# Minibinder variants against a bacterial HepT-like domain-containing protein

Target sequence: MDSGVKRKIEFEITQLDQLLSDAEPLLALCKIKVPDFVELSAAALCLHSFYNGVENILLLIVKQIDAEIPIGDKWHKKLLDRAFEQTNLRTAVFREDFKEKISEYLNFRHFVRHAYSFKLKWTEIEDLVVNMEEIWAVLKEELNLFMKNN

Starting binder sequence: DEDDDDEEESEEQKEKIEELIEELERIVSRQQKHVLQLVIKLLRRMIDDDGDEGVSEFLLDILKDFLAYVRRERRR

Co-folded model of the target and the binder:
């Protein structure tokens, strides 16, 4: 892998680390109480930013290694699907057993952009919010392995 | 229709979003409430992201709600 690409991926990892570090008090609060309107809205924004950050990393990989970016109505889904595929140019970015869970974050991103914030229910996003830090730890380890092996 | 225009991303709408965020920042700058400061950071991050699809309507709705909330808290 080109060292410039690796440095860009590492920068994006740092940005996601900072996002979750900034959000840590909110995420901790959400594990012990039902968030109020402001807290719930902030959690939704955090989930959105989290997936966007992961997606930015995937875009870097497919643009720089695969030399092809998914297009069309379902490009977000196509991009995520390619993260689990091995190609002649690279290994899979993430192991297949994470596909369902990561897809839940993509589904939420799609949902929130088409829904009004006032209608957001904690029960609908609780799992995503509570597990976000653990999911990121797993994805970050997978990204580190990917960069080592490519 | 204006509702249809609000669903499209435009330079004018992006400029309006920036103005609202700047106003939110001014009101919140003296507050120590962590969650509001986090909201500002997250909104800035979303504007800076190249996710231009639907930034307008989603962000405007959230910004209007947060401004209303913060203005009520300021008057206490």
């Amino acid at each position: 892998m080109d060292s410039g690409v690796k440095r860009k991926i590492e920068f994006e990892i740092t940005q996601l680390d900072q996002l979750l570090s900034d959000a840590e008090p909110l995420l901790a609060l959400c594990k012990i109480k039902v968030p109020d309107f402001v807290e719930l809205s902030a959690a939704a924004l955090c989930l959105h930013s989290f997936y966007n950050g992961v997606e930015n990393i995937l875009l870097l990989i497919v643009k720089q290694i695969d030399a092809e970016i998914p297009i069309g109505d379902k490009w977000h889904k196509k991009l995520l699907d390619r993260a689990f595929e091995q190609t002649n140019l690279r290994t899979a970015v993430f192991r297949e057993d994470f596909k369902e869970k990561i897809s839940e974050y993509l589904n939420f991103r799609h949902f929130v952009r088409h829904a009004y914030s006032f209608k957001l229910k904690w029960t609908e996003i609780e799992d995503l919010v509570v597990n976000m830090e653990e999911i990121w730890a797993v994805l970050k380890e997978e990204l580190n392995l990917f960069m080592k092996n490519n | 229709d204006e509702d249809d225009d609000d669903e499209e991303e435009s330079e004018e709408q992006k400029e309006k979003i920036e103005e609202l965020i700047e106003e939110l920042e001014r009101i919140v700058s003296r507050q120590q409430k962590h969650v509001l400061q986090l909201v500002i950071k997250l909104l800035r991050r979303m504007i800076d992201d190249d996710g231009d699809e639907g930034v307008s309507e989603f962000l405007l709705d959230i910004l209007k709600d947060f401004l209303a909330y913060v203005r009520r808290e300021r008057r206490r």

All structures and binding outcomes here are computed predictions, and none has been measured.

## 1. L42T, M46K, D49K

For the L42T, M46K, D49K mutant, we'd expect much weaker binding than for the baseline, which is the starting design. In the baseline's second helix, Leu42 lies against target Leu45 and Cys46, Met46 meets target Leu45 and His48, and Asp49 hydrogen-bonds to target Asn52. The mutant cannot be placed reliably on the target. Putting polar and charged groups on a hydrophobic patch is a likely cause, though the replacements are not tested separately.

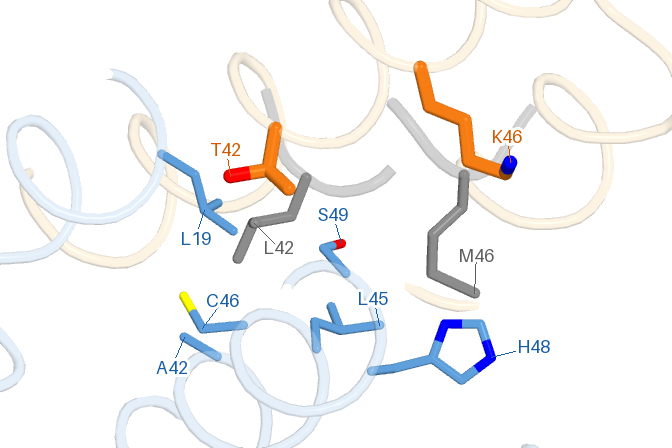
L42T and M46K near target Leu45, Cys46 and His48, with old side chains in gray, new ones in orange and target residues in blue. Each close-up shows one of several predicted models, with close polar atoms joined by dashes; the description keeps to bonds found in a majority of the models.

## 2. V35Y, E53L, D65N

V35Y, E53L and D65N together do essentially nothing to predicted binding. In the binder's second helix, Tyr35 keeps valine's contact with target Val38 but not with Glu39. In the third, Leu53 trades a backbone hydrogen bond to target Arg113 for contact with His48, and Asn65 trades a hydrogen bond to target Ser117 for contact with Phe37. These exchanges may roughly cancel, and the baseline stays.

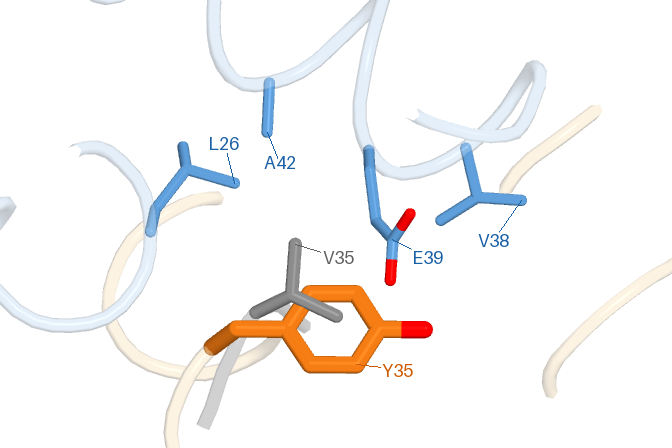
V35Y beside target Val38 and Glu39.

## 3. I62A, F66Y

Grafting I62A and F66Y onto the baseline loosens its predicted grip. In the binder's third helix, Ile62 covers target Leu45, while Phe66 rests against target Val38 and Ser41. The mutant has no dependable modelled position. Alanine removes hydrophobic bulk and tyrosine brings a hydroxyl to a largely nonpolar site, so either could be responsible.

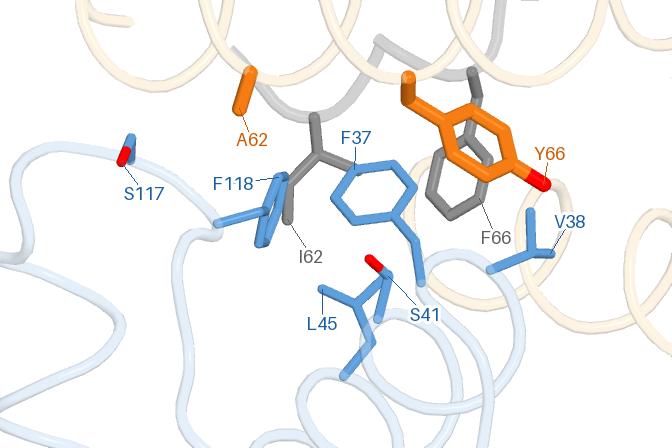
F66Y and I62A with target Phe37, Val38, Ser41 and Leu45.

## 4. M46L, F58W, F66L

According to the structural model, M46L, F58W and F66L together increase binding. The binder's Leu46 keeps methionine's contacts with target Leu45 and His48 and adds Ser49. In the third helix, Trp58 extends phenylalanine's coverage of target Leu45 and Val112 to Ala44 and His48, while Leu66 meets target Phe37 and Val38 instead of Val38 and Ser41.

Binder Glu53 also gains a salt bridge with target Arg113, though binder Asp65 loses its hydrogen bond to Ser117. Fuller hydrophobic packing, including the larger indole ring, plausibly explains the gain, but the credit belongs to the set. This mutant becomes the baseline.

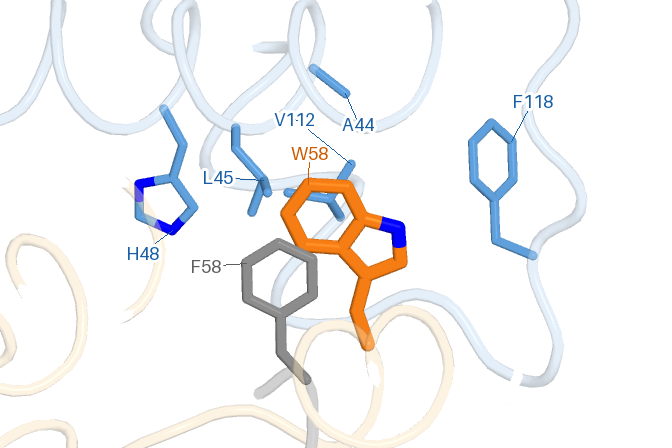
F58W among target Ala44, Leu45, His48 and Val112.

## 5. H34P, E53A

The H34P, E53A mutant is expected to bind far more tightly than the baseline. At this stage, neither histidine nor proline at binder position 34, in the second helix, holds a lasting contact. Binder Glu53 hydrogen-bonds to target His76 and forms salt bridges with Arg109 and Arg113, all of which alanine gives up.

Nearby loop residues step in: the binder's Asp50 hydrogen-bonds to target His48, and its Asp52 pairs with target Arg113. The loop may settle better without a competing glutamate, or proline may favor a helpful backbone shape, but the contacts alone do not explain so large a gain. Both replacements enter the baseline.

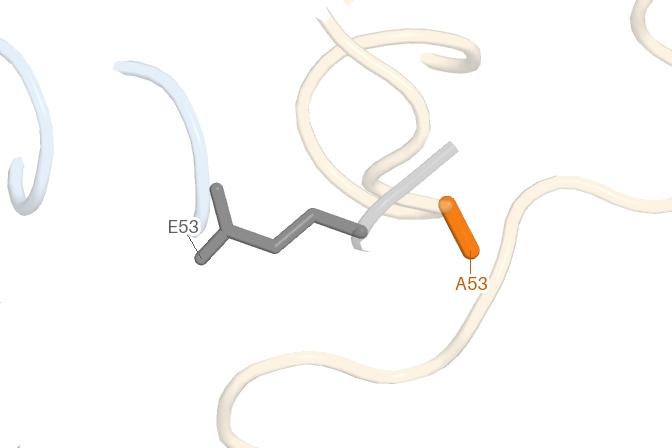
E53A, with the old binder laid onto the new pose and no target residue near enough to draw.

## 6. D3T, L38F, L59R

Carrying D3T, L38F and L59R, the design is predicted to be a weaker binder than the baseline. Thr3, in the binder's N-terminal tail, engages target Asp73 more fully and makes a backbone hydrogen bond to Arg113. Phe38, in the second helix, meets target Asp22, Ala23 and Leu26, as leucine does. Arg59, in the third, loses leucine's faint contact with target Leu45.

Binder Leu46 also leaves target Leu45, and binder Asp50 loses its hydrogen bond to Asn52. The ring or the new charge may disturb how the helices sit, outweighing the tail's gains.

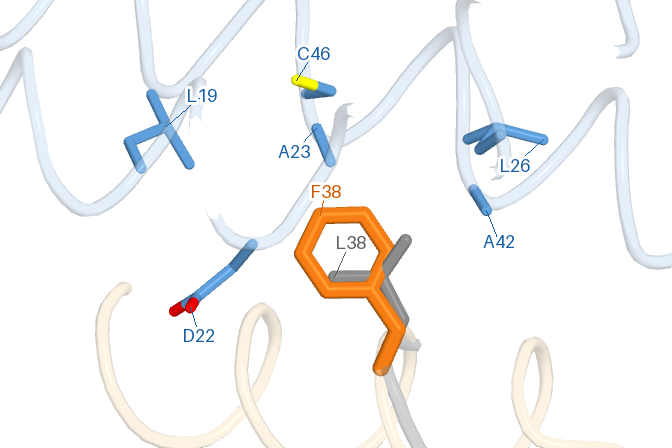
L38F against target Asp22, Ala23 and Leu26.

## 7. D1S, L38M, I62L

With D1S, L38M and I62L, we'd expect binding on par with the baseline's. Binder position 1 stays clear of the target. The binder's Met38 retains target Ala23 and Leu26 but drops Asp22, and its Leu62 keeps target Leu45 and adds Ser41. Both helix positions seem to tolerate a nonpolar side chain of similar size. The baseline is unchanged.

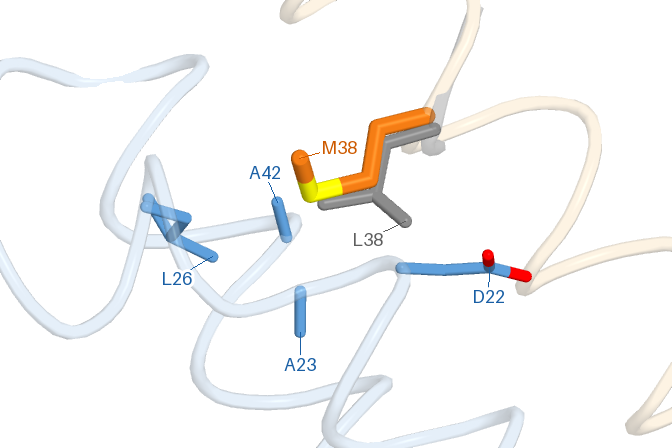
L38M beside target Asp22, Ala23 and Leu26.

## 8. D1S, E2P, D6R

D1S, E2P and D6R, all in the binder's tail, make no real difference to predicted binding. Ser1 grazes target Asp73 and Lys74, and Pro2 brushes target Arg113 and His114 where glutamate brushed Lys74. Arg6 gives up aspartate's hydrogen bonds to target Trp75 and His76 and only skims Arg113. Binder Asp4 picks up hydrogen bonds to the backbone of target Lys74 and Trp75, suggesting that the tail can rearrange to compensate.

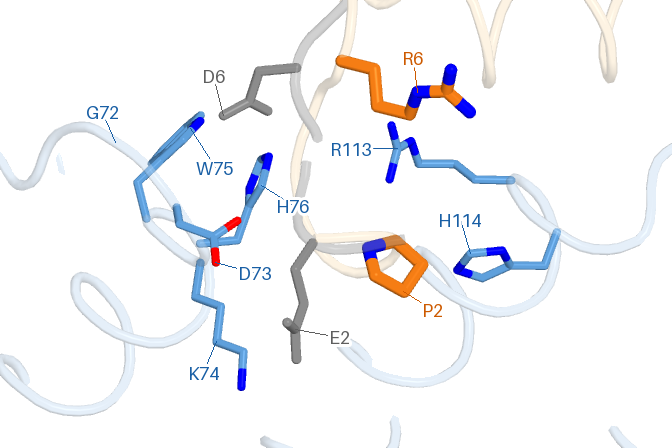
E2P and D6R near target Lys74, Trp75, His76 and Arg113.

## 9. D6A, L42A

Introducing D6A and L42A weakens the baseline's predicted hold on the target. The binder's Ala6 loses the hydrogen bonds to target Trp75 and His76. Its Ala42 still reaches target Leu45, but no longer Ala42 or Cys46. Since Asp6 is replaced without cost in mutant 8, the gap left by the missing leucine is the likelier cause.

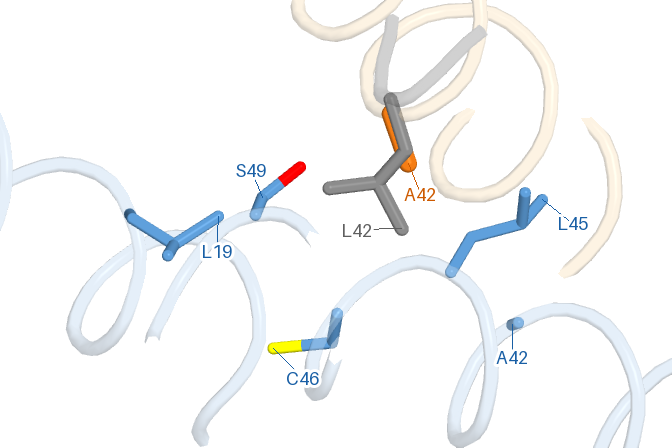
L42A facing target Ala42, Leu45 and Cys46.

## 10. D1K, D3Y, L42F

In the model, D1K, D3Y and L42F leave binding about where it is. In the binder's tail, Lys1 grazes target Lys74 and Tyr3 loses a marginal contact with target Asp73. Binder Phe42 keeps leucine's partners and also reaches target Leu19 and Ala23, while binder Leu38 loses Ala23. The site apparently has room for a ring, but part of the new coverage comes at a neighbor's expense. The baseline keeps Leu42.

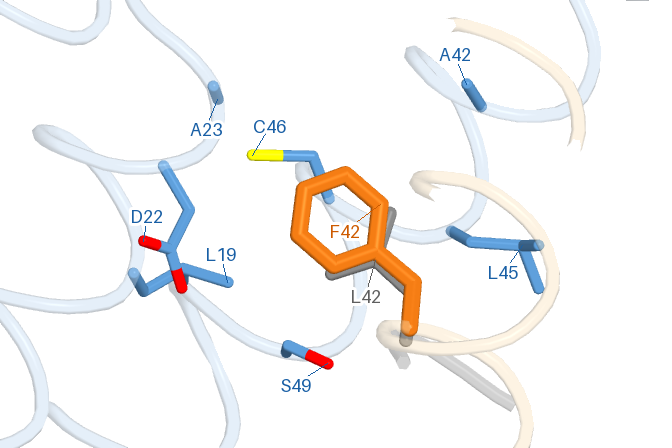
L42F among target Leu19, Ala23, Ala42, Leu45 and Cys46.

## 11. D1H, D6Y, D65Q

The D1H, D6Y, D65Q mutant is expected to bind about as well as the baseline. The binder's His1 stays off the target, and its Tyr6 exchanges aspartate's hydrogen bonds for light contact with target Trp75 and Arg113. Binder Gln65 remains against target Phe37 but loses a salt bridge with Lys119. These peripheral polar interactions seem dispensable, perhaps because water competes for them.

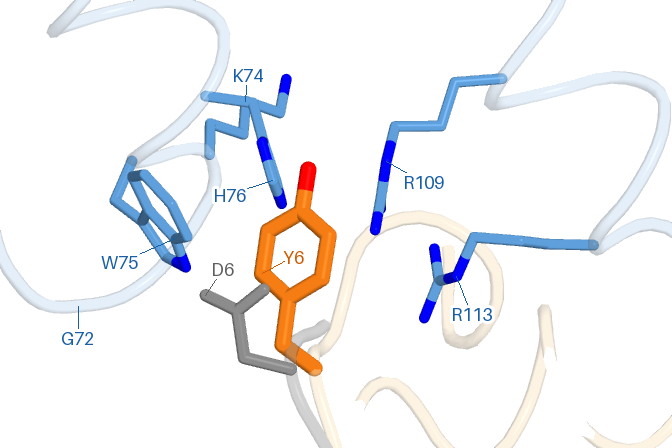
D6Y near target Trp75, His76 and Arg113.

## 12. E2N, L42E, L66Q

With E2N, L42E and L66Q, the design is modelled as a far weaker binder than the baseline. Binder Asn2 loses only a glancing contact with target Lys74. Binder Glu42 places a carboxylate against target Leu19 and Leu45, close to the negative charge of Asp22. Binder Gln66 merely skims target Val38 and Ser41, where leucine sat against Phe37 and Val38.

The binder's Leu46 also comes away from target Leu45 and His48. Burying polar groups at hydrophobic sites on both helices, with charge repulsion added, probably accounts for the drop.

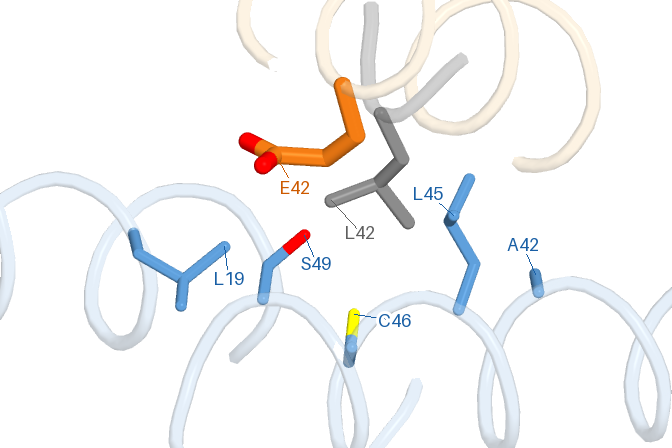
L42E beside target Leu19, Leu45 and Cys46.

## 13. D1E, L36V

For the D1E, L36V mutant, we'd expect weaker binding than the baseline's. Binder position 1 engages the target with neither acid. In the second helix, the shorter Val36 hardly reaches target Val38, which leucine contacts well. Farther away, binder Asp50 loses its hydrogen bond to target His48, and binder Asp52 and Val55 no longer lie against Arg113. Position 1 has tolerated other replacements, so suspicion falls on valine's shorter reach and poorer helix-forming tendency.

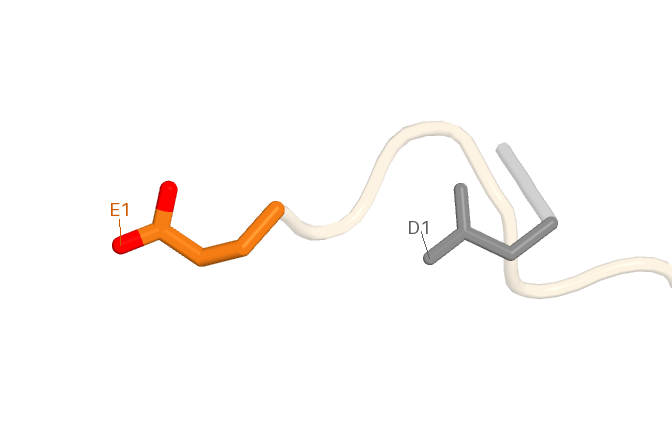
D1E, with the old binder superimposed on the new pose and no target residue within drawing range.

## 14. Q32G, K41A, D61S

The combination of Q32G, K41A and D61S improves predicted binding. Binder loop position 32 has no lasting target contact before or after. Ala41, in the second helix, gives up lysine's salt bridge with target Asp22. In the third, Ser61 settles against target Tyr116, whereas aspartate only grazed Ser117. Binder Asp65 loses its salt bridge with target Lys119.

A small neutral residue may fit better beside the tyrosine ring, and glycine may ease the binder's turn, but no replacement is isolated. All three are carried into the baseline.

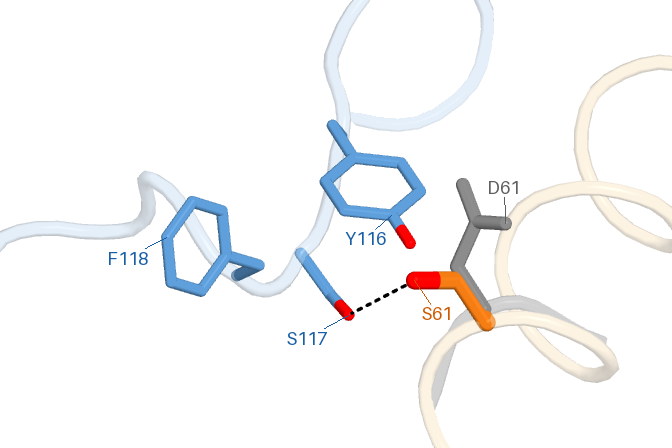
D61S next to target Tyr116 and Ser117.

## 15. D3E, D6R

Adding D3E and D6R leaves the baseline's predicted grip unchanged. The binder's Glu3 brushes target Arg113 and His114, where aspartate had no lasting partner. Its Arg6 loses the hydrogen bonds to target Trp75 and His76 and only skims Gly72 and Trp75. Even a charge reversal is tolerated here, again suggesting that these tail contacts contribute little.

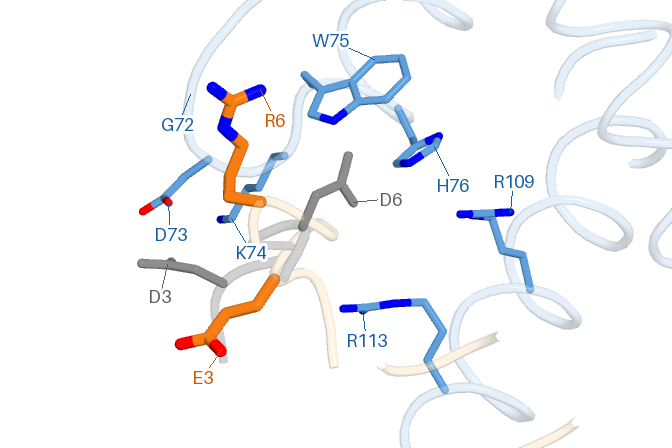
D6R and D3E near target Gly72, Trp75, His76 and Arg113.

## 16. D4E, V39A, R45K

According to the model, D4E, V39A and R45K have no appreciable effect on binding. The binder's Asp4 nestles against target Lys74, His76 and His110, whereas Glu4 only grazes Asp73 and Lys74. In the second helix, Ala39 still meets target Ala42, and Lys45 loses arginine's contact with target Leu19. The lost contacts appear to be minor ones, and the baseline stands.

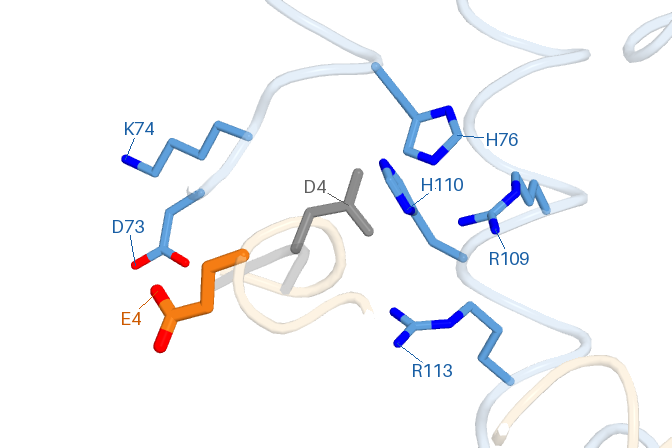
D4E near target Asp73, Lys74, His76 and His110.

## 17. L38K, S61M

The L38K, S61M mutant is expected to bind far less tightly than the baseline. Binder Lys38 abandons leucine's site on target Asp22, Ala23 and Leu26, while binder Met61 stays against target Tyr116. The binder sits differently, and its tail loses contacts with target Lys74, Trp75 and Arg113. A new salt bridge from binder Arg45 to target Asp22 does not make up for this. Losing a hydrophobic anchor to a charged residue is the likely cause, although methionine's bulk could contribute.

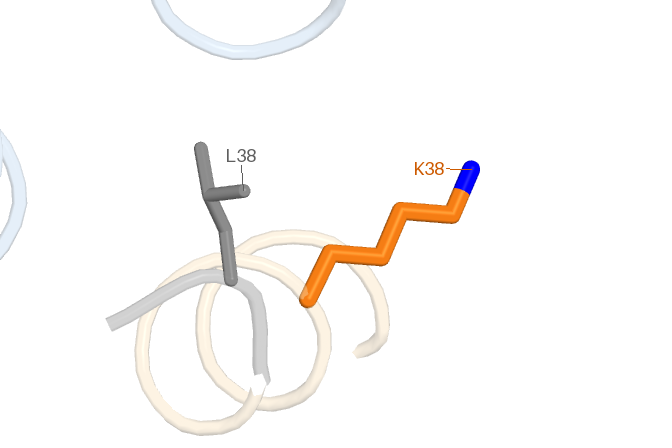
L38K, with the old binder overlaid on the new pose and no target residue close enough to show.

## 18. D4T, L38V

Carrying D4T and L38V, the design is predicted to be a weaker binder than the baseline. The binder's Thr4 leaves target Lys74, His76 and His110 and just brushes Arg113, though binder Glu2 and Asp3 take over contact with target His110 and Lys74, respectively. Binder Val38 loses target Ala23 and Leu26 and scarcely reaches Asp22. Valine is nonpolar but seems too short for this site, and the lost charge at position 4 may add to the cost.

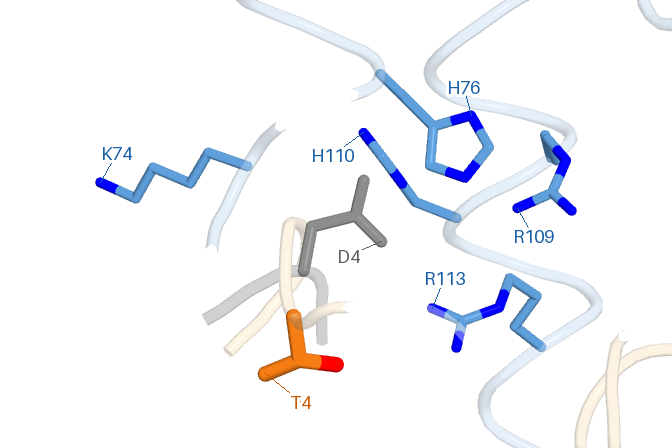
D4T near target Lys74, His76, His110 and Arg113.

## 19. L46F, D52P, L59G

With L46F, D52P and L59G, we'd expect weaker binding than the baseline's. Binder Phe46 keeps target Leu45 and His48 but leaves Ser49 for Val112 and Arg113. The binder's Pro52 loses the salt bridge with target Arg113, which binder Asp50 takes over, and its Gly59 loses a faint contact with target Leu45. The binder moves on the target and sheds tail contacts. The bulky ring may force that move, or proline and glycine may unsettle the loop and third helix.

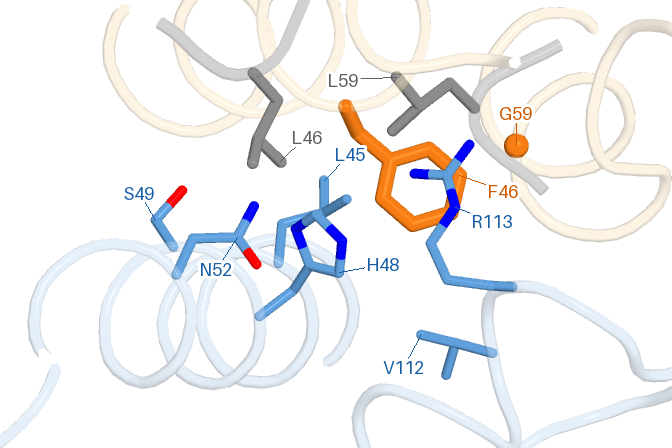
L46F and L59G with target Leu45, His48, Val112 and Arg113.

## The best design and what the target wants

The best design is mutant 14, which carries Q32G, H34P, K41A, M46L, E53A, F58W, D61S and F66L. It is predicted to bind far better than the starting design, and its interface is modelled with confidence.

Final binder sequence: DEDDDDEEESEEQKEKIEELIEELERIVSRQGKPVLQLVIALLRRLIDDDGDAGVSEWLLSILKDLLAYVRRERRR

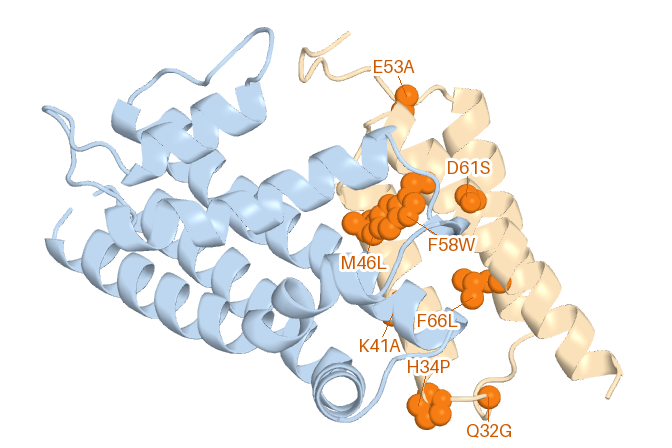
The final complex, with the target in pale blue, the binder in pale orange and side chains that differ from the start as orange spheres.

The predictions favor a continuous hydrophobic face across the binder's second and third helices, centered on target Leu45. In the second helix, they favor leucine at 36 against target Val38, leucine or methionine at 38 against Ala23 and Leu26, leucine or phenylalanine at 42 over Leu45 and Cys46, and leucine at 46 beside His48. In the third, they favor tryptophan at 58 between target Leu45, His48 and Val112, isoleucine or leucine at 62, and leucine at 66 against Phe37 and Val38.

Around that face, the best model has binder Asp50 and Asp52 pairing with target Arg109 and Arg113, alanine at 53, and serine at 61 against target Tyr116. The acidic tail touches the target but accepts many replacements, and several peripheral salt bridges appear expendable.

The predictions disfavor mutants with charged or polar side chains at binder positions 38, 42, 46 or 66, with shorter ones at 36, 38, 42 or 62, or without Leu59. Phenylalanine at 38 or 46 also appears only in mutants predicted to bind more weakly. Because every mutant combines replacements, these preferences are inferences, best supported at positions 38 and 42, where several chemistries can be compared.